Q: The target is the Ribonuclease P protein component from Bacteroidales, the protein partner of an RNA enzyme that trims tRNA precursors. The binder is a 90-residue minibinder. How does the starting design sit on the target?
Target sequence: MAYPWRVVWSVNPHRPEVAQFLISVPKKRLRHAVDRVQMRRRCREAYRLSRHLLPSPCPGIDIAFIYVADAVTPYPKTLRAMTKMLSSISQAVLPR
Starting binder sequence: QEEEEYTSEELKKLAREIIEEVEEEIEDGDEDDSQALKVLKYMAEMLLLNYEAEEEKGSEEAEKAYEKFQEAINLLLEILESGDFEVYQQ

Predicted structure:
């Protein structure tokens, strides 16, 4: 839960570090392609700025981000959501 | 019926069905499409394995794991139904 995004992730023992993530911005949420492109770009930028929250070295993981708002939302909301999601994943991956 | 979100067994069956459908799409798809689908398939496989392990630990652990598993599977279905997903590196 990290409005306007949600996340599903899993450990992947064959994965190089946390380099793989997937972004989904469904047409039912944002009908205009330009808006979907914008939100994907914002998600990628937020990830780049926040990936330091994940351990280094990190076990291999796959992450999927899904946009769940019905309108374009301001970038700061995406950045805050990304921080929250990656912090949560980091805590779960760092067992001890 | 009687079962609200329907049983743990039904969720596990759904996860296996997702895996099978994704495998079929990988076989039919292009190389680029298969990369994203492989990620989704592996995620479903690992979510199922993790849920099964947590289910064995007991009722409190199983309930928390069930909620997470149900949410994750529903999100994977939403991604697959949308057809709008791209894989990125770094």
């Amino acid at each position: 839960m990290a409005y306007p995004w949600r996340v599903v992730w899993s450990v992947n023992p064959h994965r190089p570090e946390v380099a793989q993530f997937l972004i989904s911005v469904p047409k039912k949420r944002l009908r205009h392609a330009v808006d979907r492109v914008q939100m994907r770009r914002r998600c990628r930028e937020a990830y780049r700025l926040s990936r330091h929250l994940l351990p280094s070295p990190c076990p291999g993981i796959d992450i999927a981000f899904i946009y769940v708002a019905d309108a374009v939302t301001p970038y700061p909301k995406t950045l805050r959501a990304m921080t929250k999601m990656l912090s949560s994943i980091s805590q779960a991956v760092l067992p001890r | 019926q009687e079962e609200e979100e329907y049983t743990s067994e039904e969720l596990k069956k759904l996860a296996r069905e997702i895996i099978e459908e994704v495998e079929e799409e990988i076989e039919d798809g292009d190389e680029d499409d298969s990369q994203a689908l492989k990620v989704l398939k592996y995620m479903a496989e690992m979510l199922l394995l993790n849920y099964e392990a947590e289910e064995e630990k007991g009722s409190e652990e199983a309930e928390k794991a069930y909620e997470k598993f149900q949410e994750a599977i529903n999100l994977l279905l939403e991604i697959l139904e949308s057809g709008d997903f791209e894989v990125y590196q770094q």

A: In the model, two binder helices and a short strand share the work. Along helix 2, Val39, Leu40, Met43 and Met46 face the target's strands, reaching residues such as Trp9, Gln20, Leu22 and Asp62. On helix 3, Glu71 and Glu78 form salt bridges with the target's Arg6, Lys28 and Arg29, while Leu75 and Ile79 lie against its Ile66. Near the binder's end, Glu86, Tyr88 and Gln90 pair backbone to backbone with the target's Ile23, Phe21 and Ala19. Structures and effects on binding alike are computed; no experiment stands behind them.

Q: Start on helix 3, at Lys68, which has no steady contact with the target. Consider K68H. Does it raise, lower, or preserve binding to the target?

A: The prediction is that it preserves it, so the working design stays as it was. His68 finds no steady target contact either. The likely reason is simply that this position lies outside the interface, so its side chain matters little. The one change is at the far end, where binder Gln90 trades a backbone hydrogen bond to the target's Arg51 for packing against it.

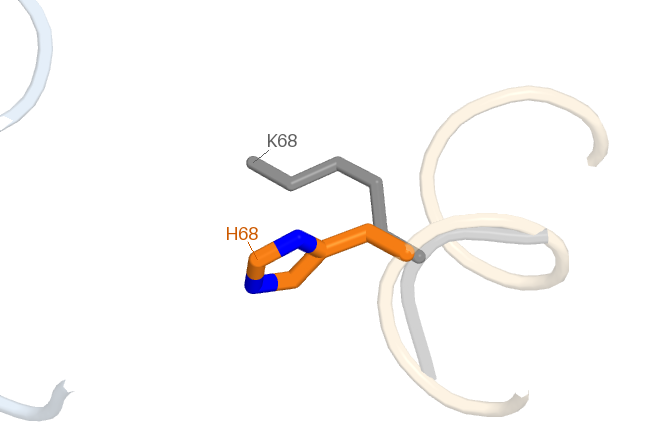
Close-up of K68H on the binder, old side chain gray and new one orange, with no target residue near enough to be drawn. The close-ups each come from a single predicted structure, whose polar contacts are dashed; the discussion ignores those that don't recur across predictions.

Q: Now two neighbors on helix 2: Tyr42, loosely placed near the target's Ser10, Asn12 and Asp62, and Met43, set against Val8, Trp9, Asp62 and Ala64. Could you describe how the Y42N and M43L variant fares against the running best?

A: It is predicted to fare better, and both swaps are carried forward. Asn42 makes side-chain hydrogen bonds to the backbone of the target's Val11 and to Asp62, and rests on Asn12. Leu43 keeps Val8, Trp9 and Asp62, adds Ser10 and gives up its packing on Ala64. A small polar side chain probably suits the polar surroundings of position 42 better than a large aromatic one, but the swaps come together, so neither can claim the gain alone.

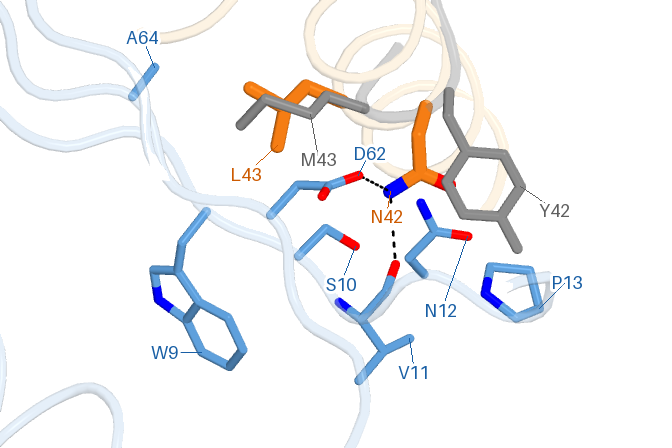
Close-up of Y42N and M43L beside the target's Trp9, Ser10, Val11, Asn12, Pro13, Asp62 and Ala64.

Q: Next, Leu40 on helix 2, which lies against the target's Leu22, and Ala72 on helix 3, which lies against Val8. Is this binder improved by L40W together with A72Y?

A: It appears not; binding is predicted to worsen, and the working design keeps Leu40 and Ala72. Despite their size, both new aromatics lose contact: Trp40 only grazes Leu22, and Tyr72 leaves Val8 for a light touch on Arg6. Binder Val87 also loses its packing on the target's Gln20. Perhaps the larger rings fit poorly where smaller side chains sat snugly, though the pair can't show which swap costs more.

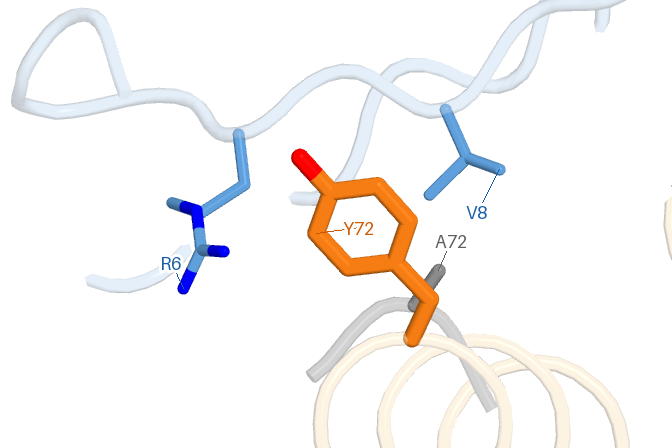
Close-up of A72Y near the target's Arg6 and Val8.

Q: Val39 on helix 2 covers the target's Gln20 and Asp62, and Val87 on the binder's strand also leans on Gln20. Is the V39G and V87A variant predicted to be the better binder here?

A: No, it is predicted to be worse, and neither swap is kept. Gly39 just brushes Asp62, Ala87 just brushes Phe21, and the packing on Gln20 is gone from both sides. Binder Ile79 loses Leu22 as well. The plain inference is that trimming two side chains at once removes contact surface that nothing replaces; how the loss divides between them is unknown.

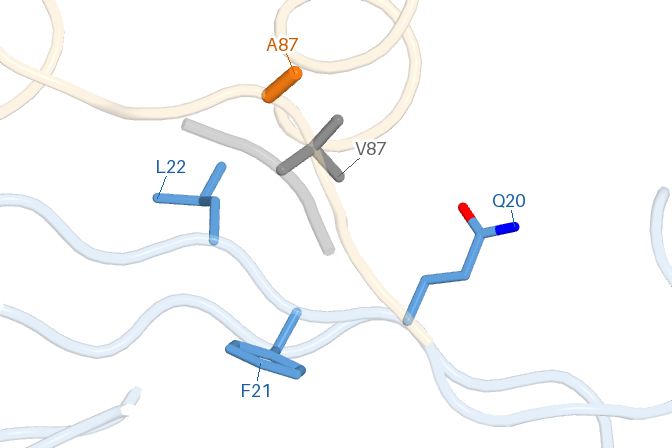
Close-up of V87A with the target's Gln20, Phe21 and Leu22.

Q: Leu47, a turn along helix 2 from Leu43, has only a light touch on the target's Val8. Should I expect L47H to boost binding?

A: Yes, a boost is likely by the predictions, and His47 joins the working design. It packs against Val8 and its side chain hydrogen-bonds to the backbone of the target's Trp9. Since this swap stands alone, the predicted gain belongs to it. Histidine probably helps by combining a ring that can pack with a polar group that can hydrogen-bond, neither of which leucine was using here. Binder Ala72 loses its packing on Val8, evidently an affordable price.

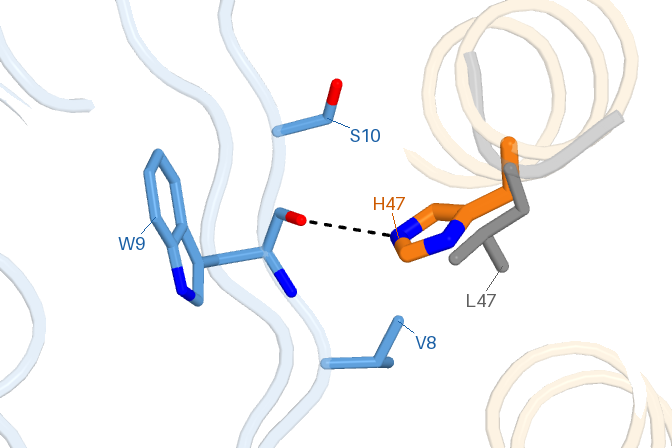
Close-up of L47H by the target's Val8, Trp9 and Ser10.

Q: Consider M46I with E71D. Met46, on helix 2, rests on the target's Ser10 and Pro13; Glu71, on helix 3, holds Arg6 in a salt bridge. Does the pair raise, lower, or preserve binding to the target?

A: It is predicted to lower it, so Met46 and Glu71 remain. Ile46 still covers Ser10 and Pro13, but Asp71 hardly reaches Arg6 and the salt bridge disappears. Aspartate carries the same charge on a shorter side chain, so lost reach is the likelier culprit, though the paired swaps leave that unproven.

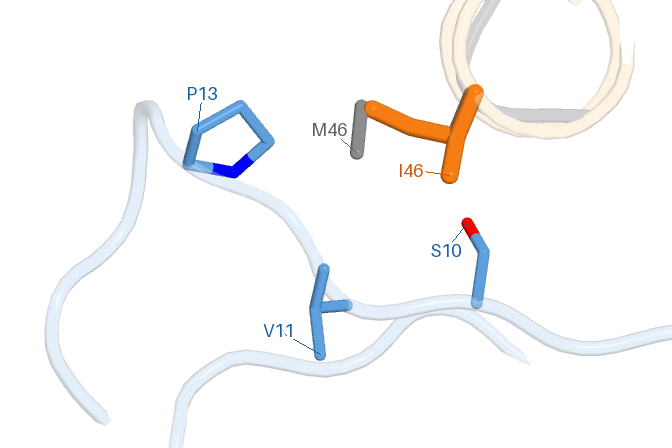
Close-up of M46I against the target's Ser10, Val11 and Pro13.

Q: Tyr88, on the binder's strand, pairs with the backbone of the target's Phe21 and packs against Phe21, Ile23 and Arg44. Could you describe how Y88R fares against the running best?

A: It is predicted to fare worse, and Tyr88 stays. The backbone pairing with Phe21 survives, so the trouble seems to lie in the side chain: Arg88 loses Ile23 and puts a positive charge close to the target's Arg44, where repulsion is a reasonable suspicion. Nearby, binder Phe85 drops Leu22 and Asp84 loses its backbone hydrogen bond to Ser24. A new salt bridge from binder Glu86 to Arg40 doesn't make up for this.

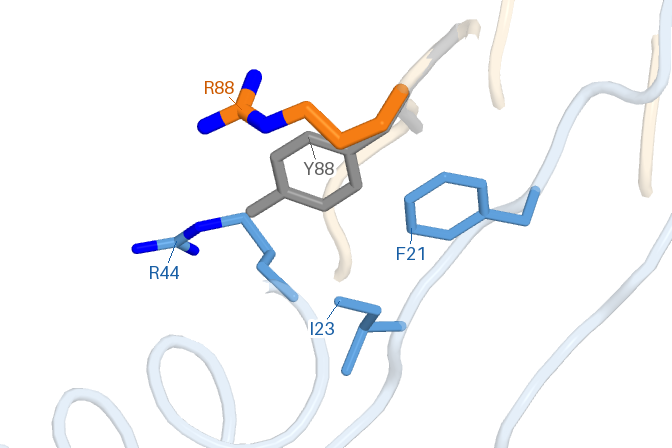
Close-up of Y88R with the target's Phe21, Ile23 and Arg44.

Q: Back to Leu43, now set against the target's Val8, Trp9, Ser10 and Asp62, and Val87, which rests on Gln20. Is this binder improved by L43F plus V87A?

A: It appears not; binding is predicted to worsen by a large margin, and both swaps are dropped. The model no longer places the binder reliably, so there are no trustworthy new contacts to read. Phenylalanine may be too bulky for the spot leucine fills, but that is a guess, and V87A could share the blame.

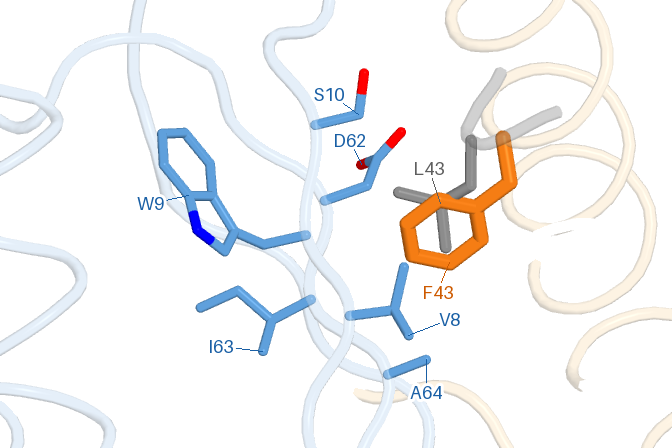
Close-up of L43F around the target's Val8, Trp9, Ser10, Asp62, Ile63 and Ala64.

Q: Glu71 again, with its salt bridge to the target's Arg6, and Gln89 on the strand, which lightly touches Ala19 and Gln20. Is the E71F and Q89L variant predicted to be the better binder here?

A: No, it is predicted to be far worse, and the working design is unchanged. On paper the contacts look generous: Phe71 packs on Arg6, Val8 and Ile66, and Leu89 packs on Gln20. What vanishes is the charge pairing with Arg6, which may matter more than added greasy surface. That alone hardly accounts for so large a drop, and the contacts don't explain the rest.

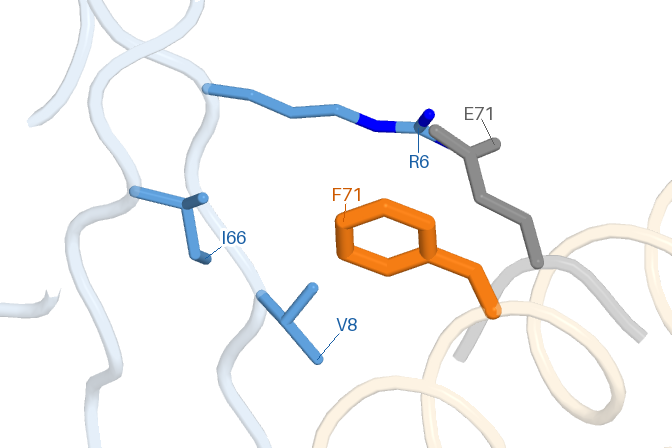
Close-up of E71F near the target's Arg6, Val8 and Ile66, with the old binder laid onto the new pose.

Q: Ala36, early in helix 2, barely meets the target's Leu22, while Ser82, at the end of helix 3, sits on Pro26. Should I expect A36G with S82D to boost binding?

A: Yes, a boost is predicted, and both swaps are carried forward. Asp82 stays on Pro26 and takes hold of the target's Lys27 with a salt bridge, a side-chain hydrogen bond to its backbone and another hydrogen bond from the binder's own backbone. Binder Asp84 also turns to Lys27, giving up Ser24, Arg36 and Arg40. A negative charge beside a lysine is a natural fit. Gly36 touches Leu22 as lightly as Ala36 did, so its share in the gain is unclear.

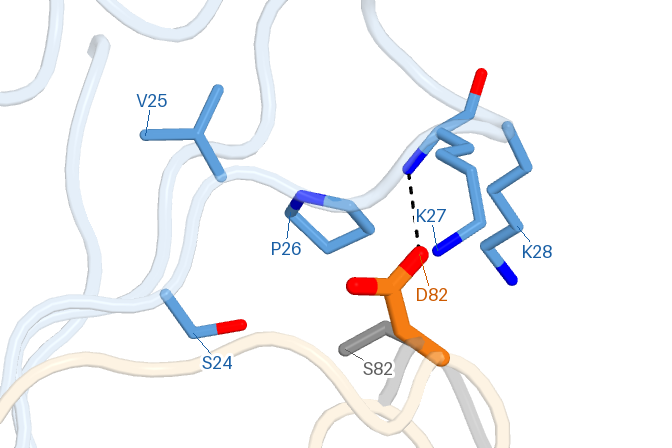
Close-up of S82D among the target's Ser24, Val25, Pro26, Lys27 and Lys28.

Q: Consider M46Q, at the helix 2 position resting on the target's Ser10 and Pro13. Does it raise, lower, or preserve binding to the target?

A: It is predicted to preserve it, and Met46 stays in the working design. Gln46 lies against the same two residues. The two side chains are similar in length, and with a serine and a proline as neighbors, the spot seems to tolerate either a greasy or a polar one.

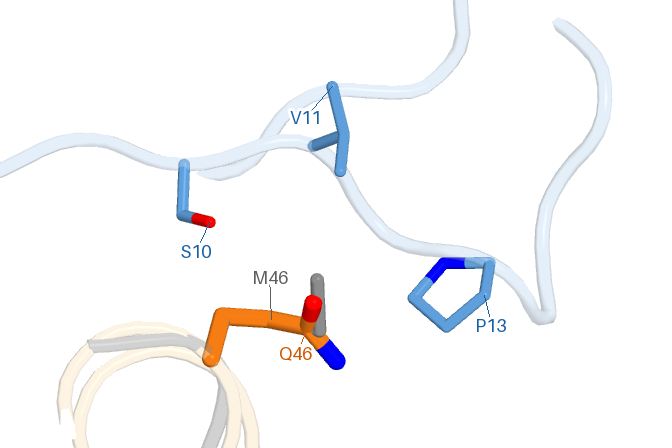
Close-up of M46Q beside the target's Ser10, Val11 and Pro13.

Q: Gln35, at the edge of helix 2, skims the target's Gln20, and Leu40 packs on Leu22. Could you describe how Q35I with L40K fares against the running best?

A: It is predicted to fare far worse, and neither swap is adopted. Ile35 changes little at Gln20, but Lys40 merely skims Leu22, and a charged side chain is a poor partner for that greasy residue. Farther off, binder Val39 loses Gln20, and Asp82 loses its salt bridge and backbone hydrogen bond to Lys27. New polar contacts to the target's Arg44 from binder Glu86 and Tyr88 don't rescue it. L40K looks the likelier cause, though the pair leaves room for doubt.

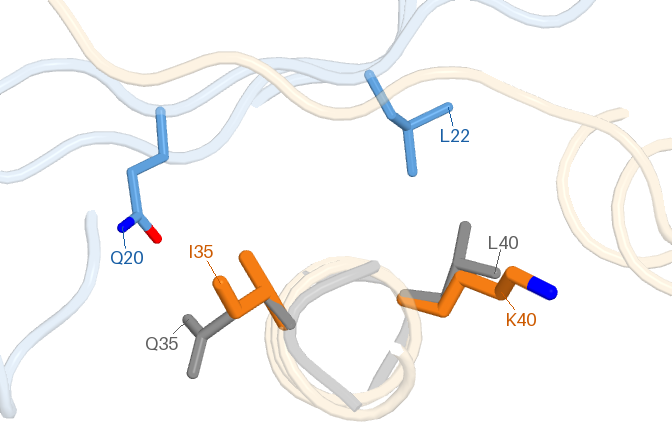
Close-up of Q35I and L40K near the target's Gln20 and Leu22.

Q: Gly36 just touches the target's Leu22. Is this binder improved by G36I?

A: It appears not; a large loss is predicted, and Gly36 stays. Ile36 has no steady contact with the target, and the damage shows elsewhere: binder Asp82 loses its salt bridge and backbone hydrogen bond to Lys27, while Asp84 swings from Lys27 to Arg36 and Arg40. Because this swap is alone, the predicted loss is its own. A bulky side chain probably crowds this spot and shifts the binder.

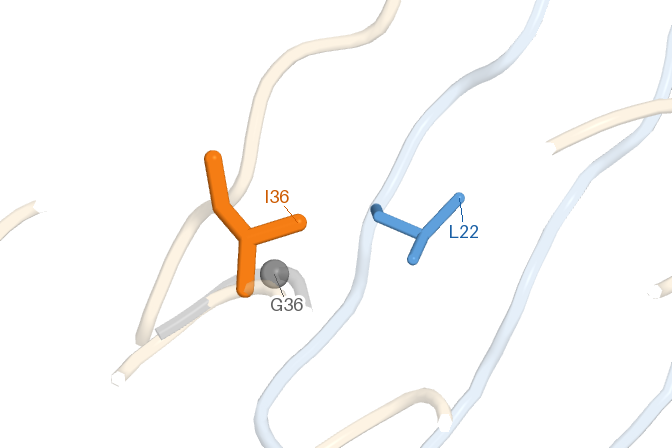
Close-up of G36I near the target's Leu22.

Q: Glu78 on helix 3 forms salt bridges with the target's Lys28 and Arg29 and packs on Pro26 and Lys28. Is the E78D variant predicted to be the better binder here?

A: No, it is predicted to be comparable, so Glu78 is retained. Asp78 gives up Arg29 and the packing but holds its salt bridge with Lys28. Keeping the negative charge among positive neighbors may be what preserves binding.

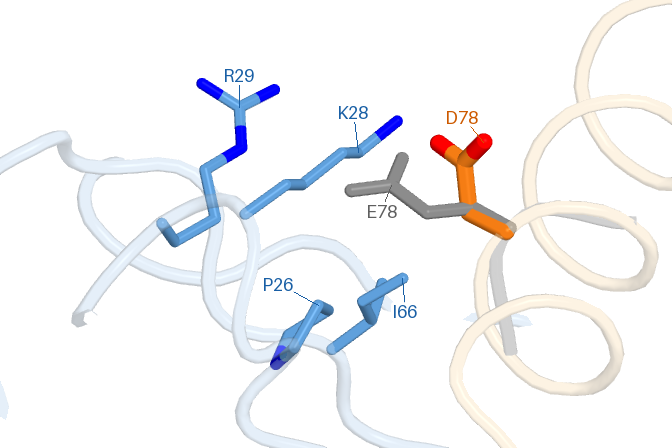
Close-up of E78D with the target's Pro26, Lys28, Arg29 and Ile66.

Q: Ile79 on helix 3 nestles against the target's Leu22, Ser24 and Ile66, and Tyr88 pairs with Phe21. Should I expect I79F with Y88V to boost binding?

A: No, expect a steep decline, according to the predictions; both original residues stay. Phe79 has no steady target contact, and Val88 loses the backbone pairing with Phe21 along with most of its packing. Binder His47, Leu75 and Glu78 each lose a contact too. Losing two anchors together plausibly loosens the whole fit, but the swaps can't be separated.

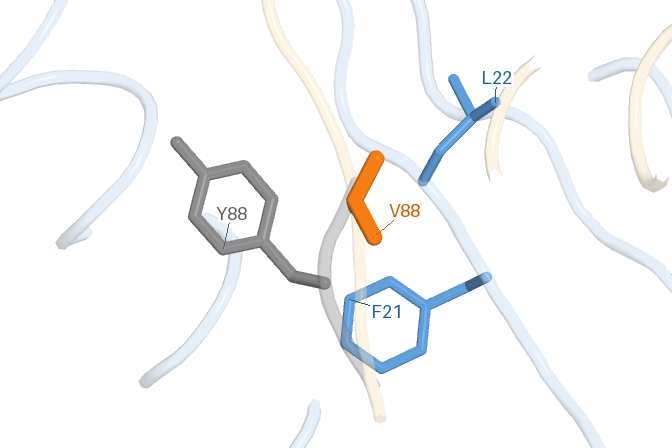
Close-up of Y88V by the target's Phe21 and Leu22, with the old binder laid onto the new pose.

Q: Consider G36R with E78R, one at the spot touching the target's Leu22, the other at the salt bridges to Lys28 and Arg29. Does the pair raise, lower, or preserve binding to the target?

A: It is predicted to lower it sharply, and the working design stands. Arg78 swaps attraction for likely repulsion, bringing a positive charge close to the target's Arg6 and Arg29. Arg36 still only grazes Leu22, but it puts bulk where glycine sat, so both swaps may contribute. Binder Asp84 also loses Lys27.

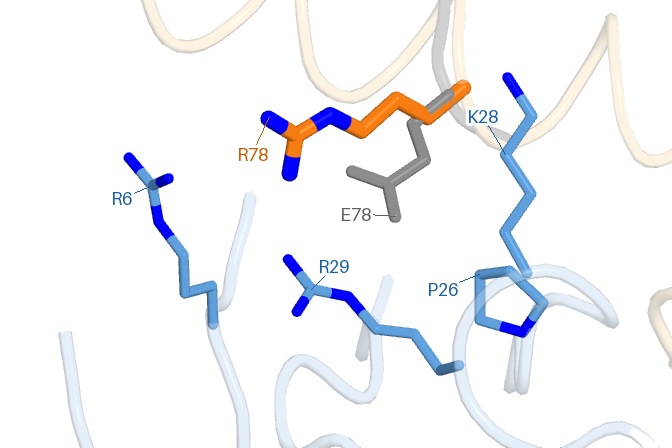
Close-up of E78R with the target's Arg6, Pro26, Lys28 and Arg29.

Q: Those are all the variants. Which design comes out best?

A: The working design carrying Y42N, M43L, L47H, A36G and S82D, which is predicted to bind far better than the starting one. Whether it truly binds is unknown.
Final binder sequence: QEEEEYTSEELKKLAREIIEEVEEEIEDGDEDDSQGLKVLKNLAEMHLLNYEAEEEKGSEEAEKAYEKFQEAINLLLEILEDGDFEVYQQ

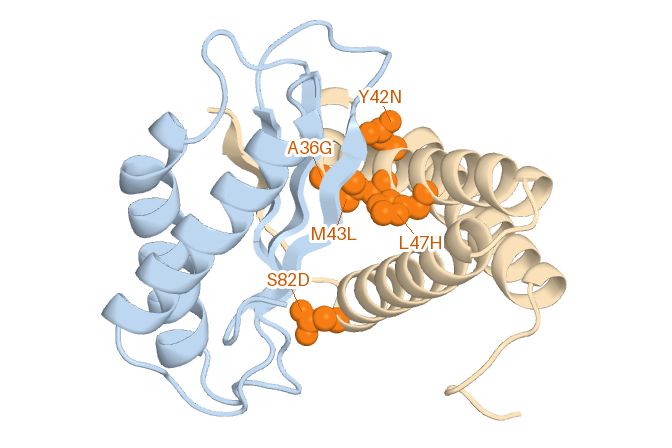
The whole final complex, target pale blue and binder pale orange, with the side chains that differ from the start as orange spheres.

Q: So what does this target want from a binder?

A: The predictions favor a greasy core with polar and charged contacts around it. On helix 2, position 40 favors leucine against the target's Leu22; the tryptophan and lysine variants both do worse, though each comes with a partner swap. Leucine serves well at 43, where phenylalanine falls in a far weaker pair. Asparagine at 42 and histidine at 47 reach the target's backbone, with the histidine's benefit the more securely assigned. Position 46 accepts methionine or glutamine. Position 36 should stay small: isoleucine alone is costly there.

Helix 3 meets positive charge, so acids are favored: glutamate at 71 for Arg6, glutamate or aspartate at 78 for Lys28, and aspartate at 82 for Lys27. Isoleucine at 79 looks worth keeping. On the strand, tyrosine at 88 is favored, and valine at 87 is the safer choice, since both pairs that trim it do worse.

What to avoid, then, is positive charge facing the target's arginines, bulk at position 36, and the assumption that a bigger side chain means better contact. Position 68, away from the interface, offers little to gain.